# Side-chain changes in a minibinder against KhpA

The target was the RNA-binding protein KhpA from Chloroflexota.

Target sequence: MRKLIEYIAQSLVDDPSAVEVREVRNDRSALALELHVAQDDFGKVIGRQGRVAKAMRTLLRAGGTREGRHTSLEIL

Starting binder sequence: SNARKARIRAILRRKIRRLLRRVIRIVNGQDDEEAEEDEDEEEDGEGSVDDDQLSPEGKAAVHRTLERLMVLYRIAQAS

The two are predicted to dock like this:
């Protein structure tokens, strides 16, 4: 899941080299990711009314549900 | 072959954006699917997700889209 979120973000931004995804927590019960992007690309990964971020969180949740894990995504 | 790799990445980027827009429509369209409140109001069940009140069809579409995204990222990883 980390690399998928990274790849999606790289597809959305103008500076893909600045994209970084960190696994803040990765254990049996939870997967917590942080997405870092260039400041000028922040709006592109959030999207209007947060709809892009919501979509990425929904995808992450779908993957986590298959494994019975809680998921979270923070965009910084 | 650097030009070929760049073309493949551009194609993959376009496909990924299209799949993500589909998820955006699934999630936001059902939020405001503007038409009906089908049975959206009934789900306070277990394993529940509040902001993800997707119908079974919506959930299935998200899972299918996730699988396609996983394939595309593996292709990009190999390139």
């Amino acid at each position: 899941m980390r690399k998928l979120i990274e790849y999606i973000a790289q597809s959305l931004v103008d500076d893909p080299s600045a994209v970084e995804v960190r696994e803040v927590r990765n254990d049996r019960s939870a997967l917590a990711l942080e997405l870092h992007v260039a400041q000028d690309d922040f709006g592109k990964v959030i999207g209007r009314q947060g709809r892009v971020a919501k979509a990425m969180r929904t995808l992450l949740r779908a993957g986590g549900t298959r494994e019975g894990r809680h998921t979270s995504l923070e965009i910084l | 072959s650097n030009a070929r790799k760049a073309r493949i990445r551009a194609i993959l980027r376009r496909k990924i954006r299209r799949l993500l827009r589909r998820v955006i429509r699934i999630v936001n369209g059902q939020d405001d699917e503007e038409a009906e409140e089908d049975e959206d109001e009934e789900e306070d069940g277990e394993g529940s997700v509040d902001d993800d009140q997707l119908s079974p069809e919506g959930k299935a579409a998200v899972h299918r889209t996730l699988e396609r995204l996983m394939v595309l990222y593996r292709i990009a990883q190999a390139s």

All structures and binding outcomes described here were computed rather than measured.

## Trial 1. Position 51

Changing D to Y at position 51, in the binder's loop, raised predicted affinity. The aspartate had only grazed target R61, whereas the tyrosine lay against target T58, R61 and A62, its ring probably covering more of that helix. Binder V49 and D50 also gained polar contacts with target K54, while binder L69 lost target L4. This variant became the baseline.

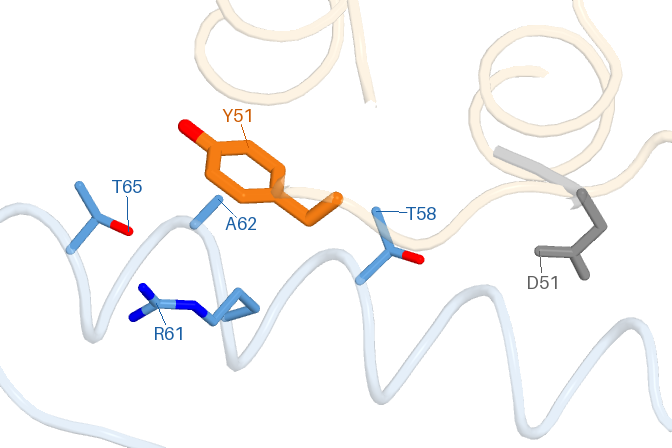
D (gray) to Y (orange) at position 51, with target T58, R61, A62 and T65 (blue) and the old binder overlaid on the new pose. Each close-up shows one of several predicted models, with close polar atoms joined by dashes; only those that persist from model to model count as bonds in the text.

## Trial 2. Position 42

E to D at loop position 42 left predicted affinity about the same, and the baseline stood. The shorter side chain kept its charge, but the salt bridge, packing and backbone hydrogen bond with target R51 all disappeared. These contacts apparently contributed little.

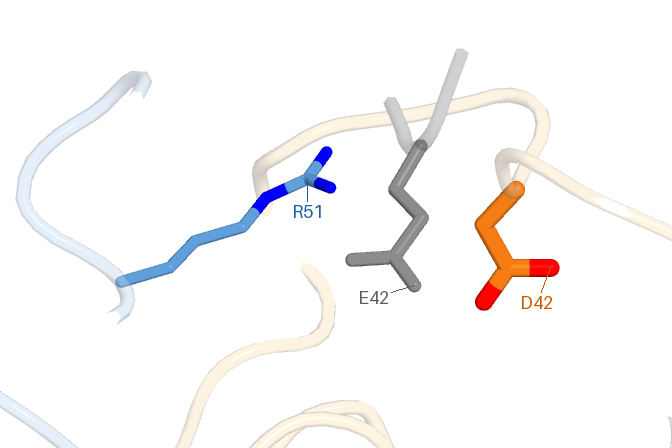
E to D at position 42, beside target R51.

## Trial 3. Positions 24 and 52

Together, I to E at position 24 in the first helix and D to I at position 52 in the loop were disfavored by the calculation. Binder E24 still packed against target R51 and added a salt bridge to it, while I52 traded a salt bridge with target R61 for packing. Either partial burial of the new charge or loss of the old pairing could have been responsible. Neither change was kept.

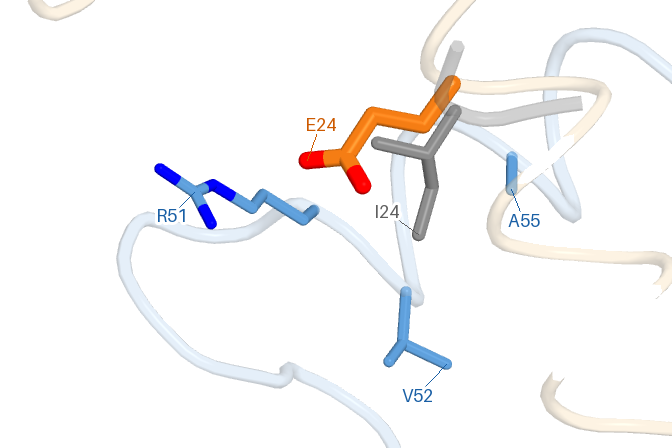
I to E at position 24, with target R51, V52 and A55.

## Trial 4. Position 52

With D to W at position 52 alone, predicted affinity was lower than the baseline's. The tryptophan rested against target R61 but could not pair with its charge. This suggested that the salt bridge was worth more than nonpolar contact here, and the aspartate stayed.

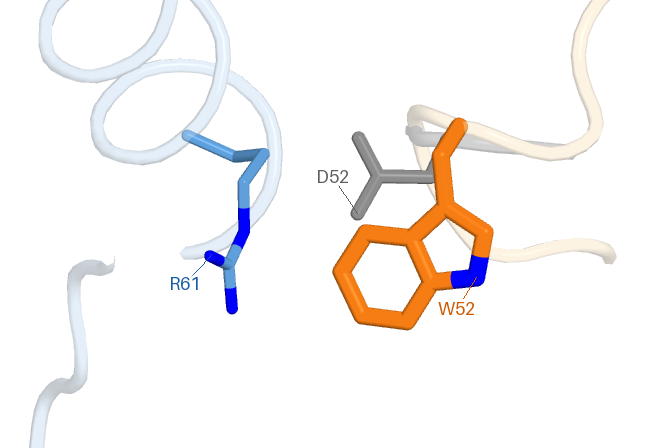
D to W at position 52, beside target R61.

## Trial 5. Position 20

The calculation favored L to V at position 20, in the first helix. Leucine had packed against target I8 and L12, whereas valine only brushed target I8, V52 and A55. Binder R13 gained a hydrogen bond to the backbone of target V13, and binder L69 reached target I8, so the smaller residue may have let its neighbors settle more closely. V20 entered the baseline.

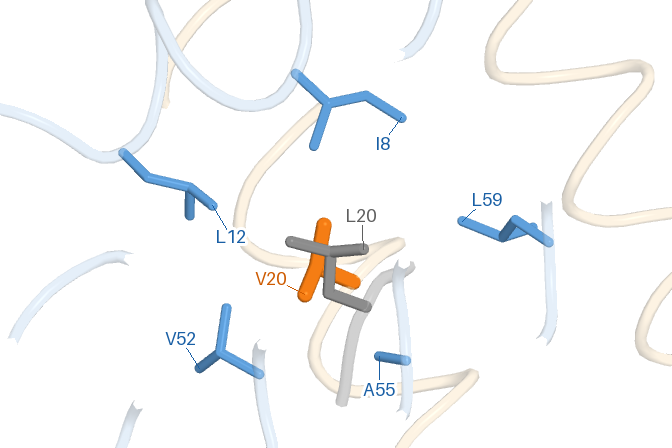
L to V at position 20, among target I8, L12, V52, A55 and L59.

## Trial 6. Positions 16 and 67

I to T at position 16 in the first helix, combined with E to D at position 67 in the second, gave higher predicted affinity. Threonine, branched like isoleucine but bearing a hydroxyl, preserved packing with target Y7, I8 and S11 and added a hydrogen bond to Y7. Binder D67 formed a salt bridge with target R66, where the glutamate had made no lasting contact.

Binder H63 and L66 also gained contacts with target R66, although binder R17 stopped packing against target L12. Either change could have supplied the benefit, and both were carried forward.

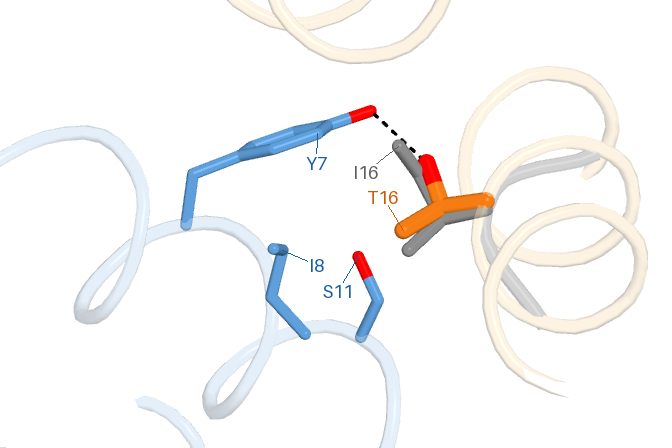
I to T at position 16, with target Y7, I8 and S11.

## Trial 7. Position 51

Y to F at position 51 made little difference to the calculation. Both rings lay against target T58, R61, A62 and T65, implying that the ring mattered more than the hydroxyl. The baseline kept its tyrosine.

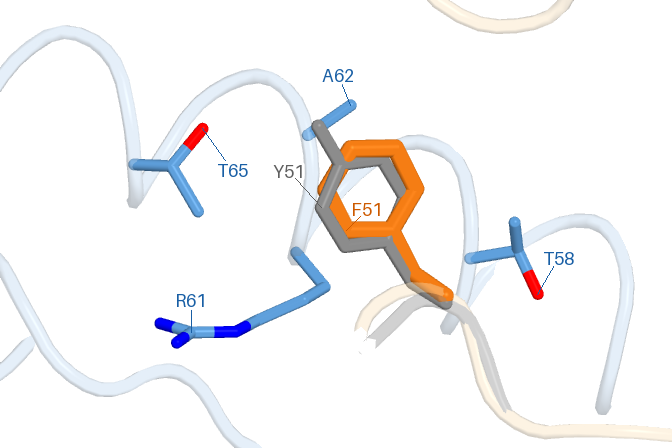
Y to F at position 51, with target T58, R61, A62 and T65.

## Trial 8. Position 69

L to R at position 69, in the second helix, sharply lowered predicted affinity and was discarded. Leucine had sat against the nonpolar target residues I8 and L59. The arginine variant could not be placed reliably on the target, so its contacts were unknown, but a long, charged side chain probably suited this hydrophobic patch poorly.

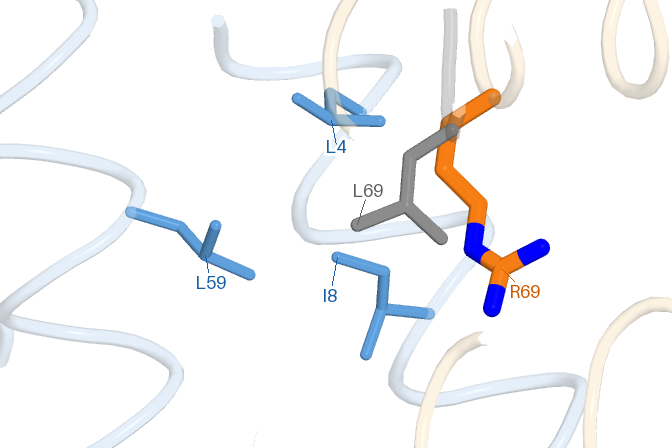
L to R at position 69, with target L4, I8 and L59.

## Trial 9. Position 12

After L to V at position 12, in the first helix, predicted affinity was essentially unchanged. Both side chains only skimmed target Y7, so there was presumably little contact to lose. The baseline was retained.

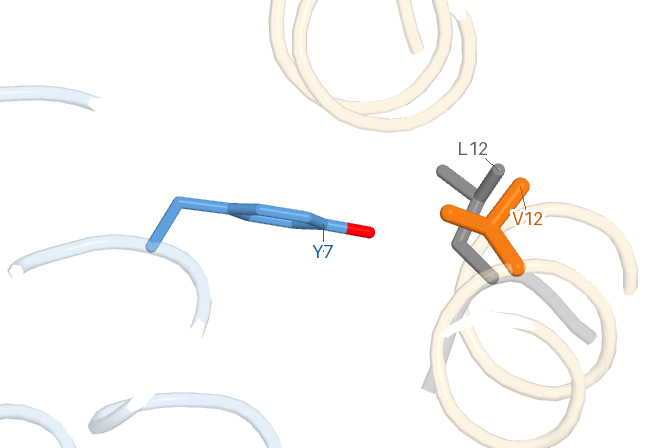
L to V at position 12, near target Y7.

## Trial 10. Position 24

I to P at position 24 was disfavored by the calculation and dropped. Proline kept contact with target R51 and exchanged target V52 for A55. Binder V20 and T65 gained packing, but binder V27 lost target T58, and hydrogen bonds to target K54 and R66 disappeared. Lacking a backbone amide hydrogen, proline may have distorted the first helix and shifted the interface.

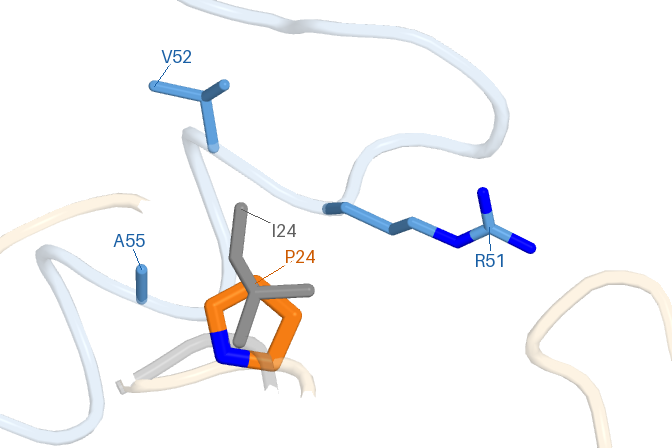
I to P at position 24, with target R51, V52 and A55.

## Trial 11. Positions 41 and 42

Two loop changes, E to Q at position 41 and E to S at position 42, left predicted affinity near that of the baseline, which stood. Binder E41's salt bridge with target R48 was lost, and position 42 had no stable contact before or after. Charge in this stretch seemed dispensable.

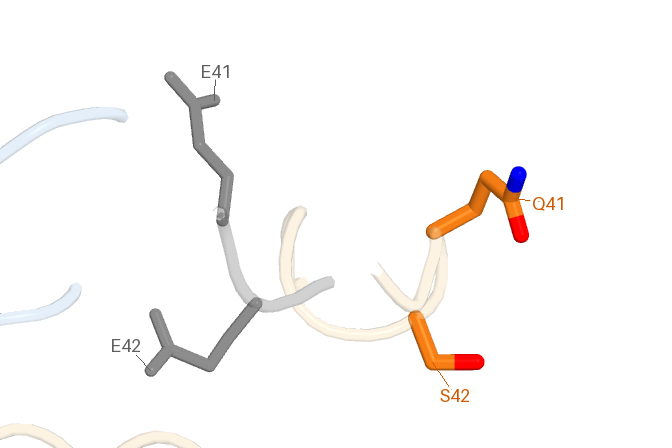
E to Q at position 41 and E to S at position 42, with the old binder overlaid on the new pose and no target residue near enough to draw.

## Trial 12. Position 50

The calculation was indifferent to D to E at loop position 50. Either acid formed a salt bridge with target K54, and renewed packing of binder R17 against target L12 brought no evident benefit. The change was not adopted.

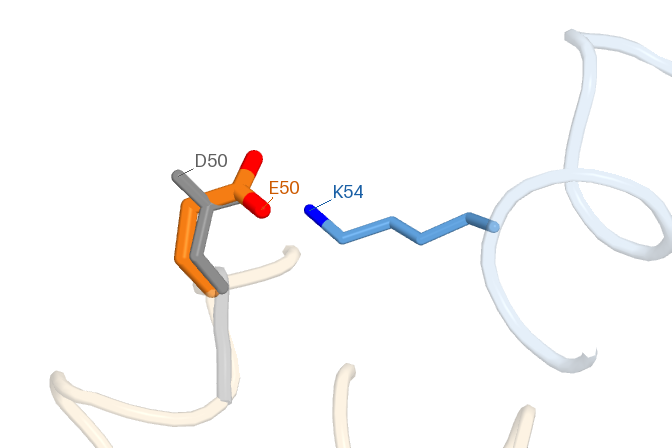
D to E at position 50, beside target K54.

## Trial 13. Positions 72 and 76

L to M at position 72 and A to V at position 76, both in the second helix, together lowered predicted affinity and were set aside. Both positions touched target Y7 before and after, so the contacts did not explain the decline.

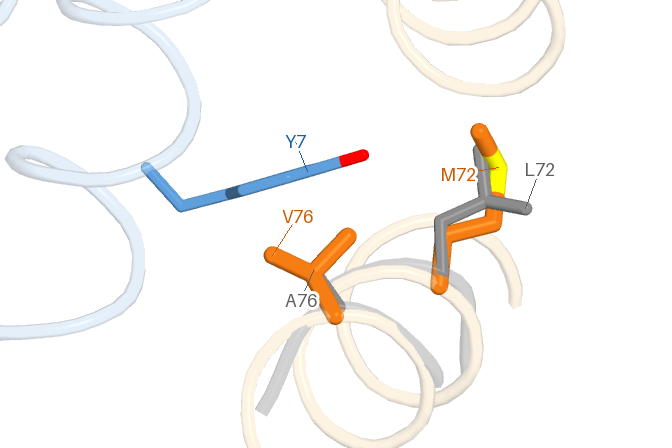
L to M at position 72 and A to V at position 76, beside target Y7.

## Trial 14. Position 76

A to L at position 76 had no appreciable effect on predicted affinity, and alanine remained. Both residues packed against target Y7. There appeared to be room for a larger side chain, making size alone at this position an unlikely explanation for the preceding trial.

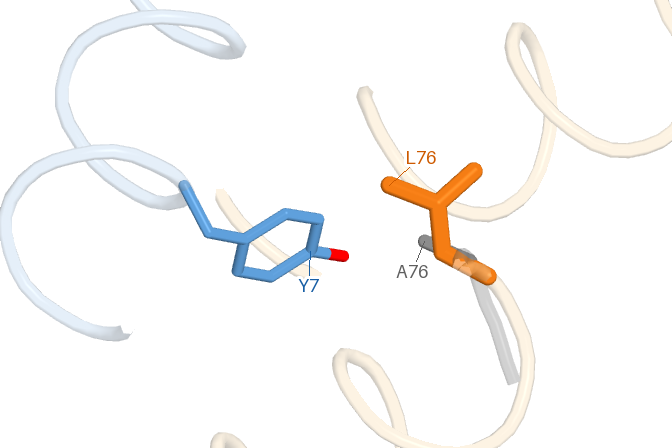
A to L at position 76, beside target Y7.

## Trial 15. Positions 44 and 50

With D to E at position 44 and D to G at position 50, both in the loop, predicted affinity held steady. Position 44 lost its faint contacts with target Q49 and R51, and glycine gave up the salt bridge to target K54. That bridge therefore seemed unnecessary, at least in this combination. The baseline stayed as it was.

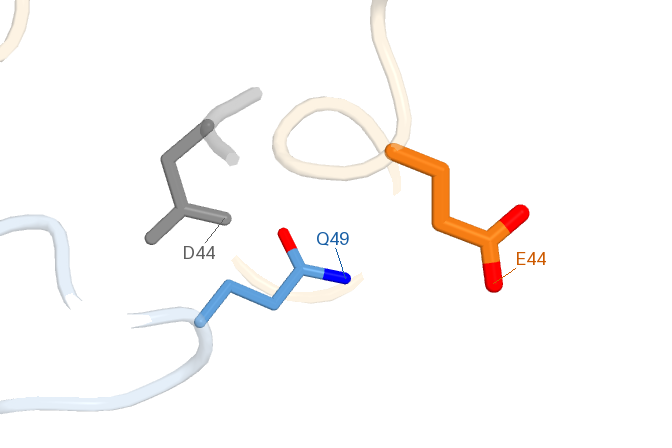
D to E at position 44, near target Q49, with the old binder overlaid on the new pose.

## Trial 16. Positions 69 and 73

L to T at position 69 and Y to F at position 73, in the second helix, were jointly neutral in the calculation and were not kept. Threonine retained target I8 but lost L59, while phenylalanine retained target K3 and Y7 and added L4. Binder L66 lost target M1. Position 69 thus accepted a small, uncharged polar residue, though the phenylalanine may have offset a cost.

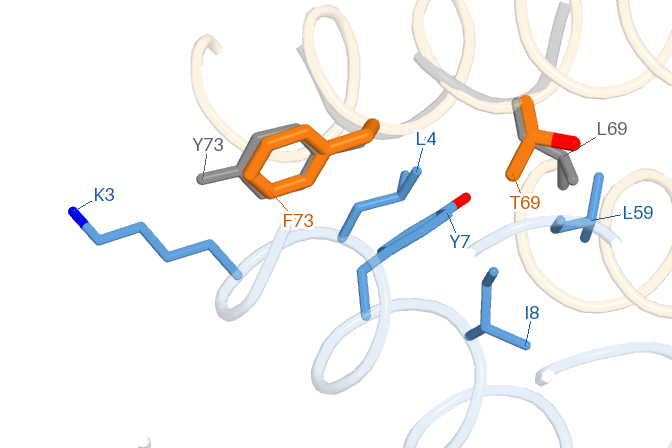
L to T at position 69 and Y to F at position 73, with target K3, L4, Y7, I8 and L59.

## Trial 17. Position 49

V to M at loop position 49 gave about the same predicted affinity, leaving the baseline in place. The hydrogen bond to target K54 persisted. It came from the binder's backbone, which probably explained why the side chain mattered little.

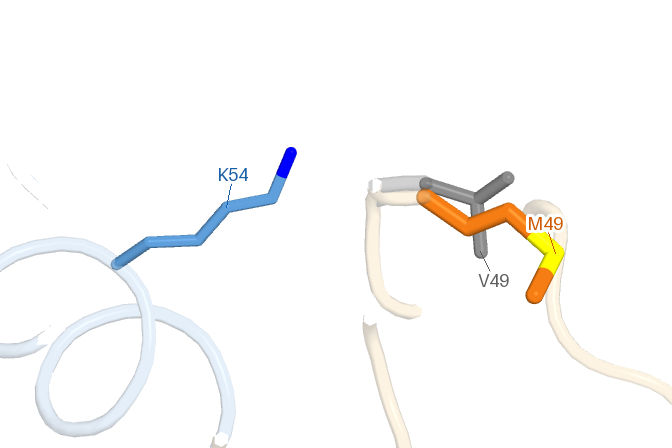
V to M at position 49, beside target K54.

## Trial 18. Positions 16 and 44

T to M at position 16, paired with D to Q at position 44, was strongly disfavored by the calculation and rejected. Methionine still packed against target Y7 and I8 but lost the hydrogen bond to Y7 and the contact with S11. Binder L69 moved from target I8 to L4, and binder L72 lost target Y7. Position 44 gave up only faint contacts, as in trial 15, so the longer methionine was the likelier cause, although it was not tested alone.

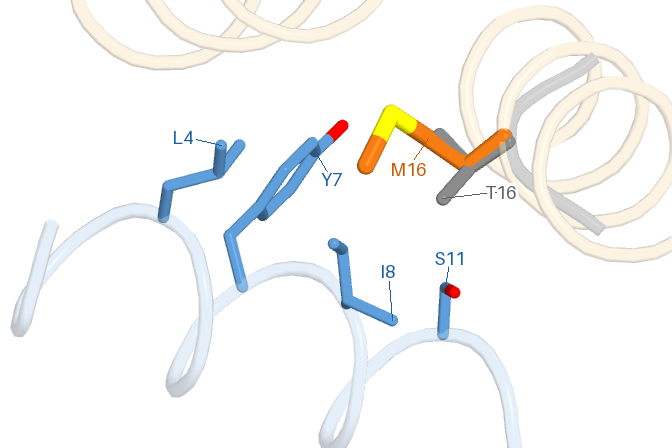
T to M at position 16, with target L4, Y7, I8 and S11.

## The final design and what the predictions favored

The best design was the baseline established in trial 6, with far higher predicted affinity than the start. It carried I to T at position 16, L to V at position 20, D to Y at position 51 and E to D at position 67.

Final sequence: SNARKARIRAILRRKTRRLVRRVIRIVNGQDDEEAEEDEDEEEDGEGSVDYDQLSPEGKAAVHRTLDRLMVLYRIAQAS

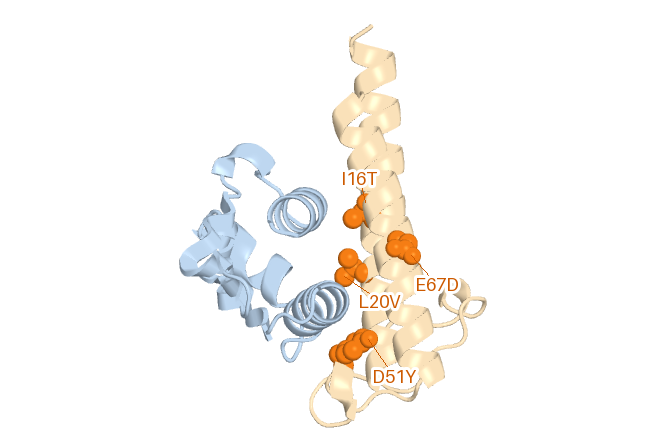
The final complex, with the target pale blue, the binder pale orange and side chains differing from the start as orange spheres.

The predictions favored two binder helices covering target L4, Y7, I8, A55 and L59 with largely nonpolar side chains, including binder V23, L66, L69, M70, L72 and Y73. Compact residues suited the first helix, with valine at position 20 and a hydrogen-bonding threonine at position 16. That threonine was favored together with an aspartate at position 67, facing target R66.

In the loop, the calculation preferred an aromatic ring at position 51 and an acid at position 52 to pair with target R61, while salt bridges from positions 41, 42 and 50 appeared optional. It argued against arginine at position 69, proline at position 24 and a bulky nonpolar residue at position 52, and probably against a long side chain at position 16.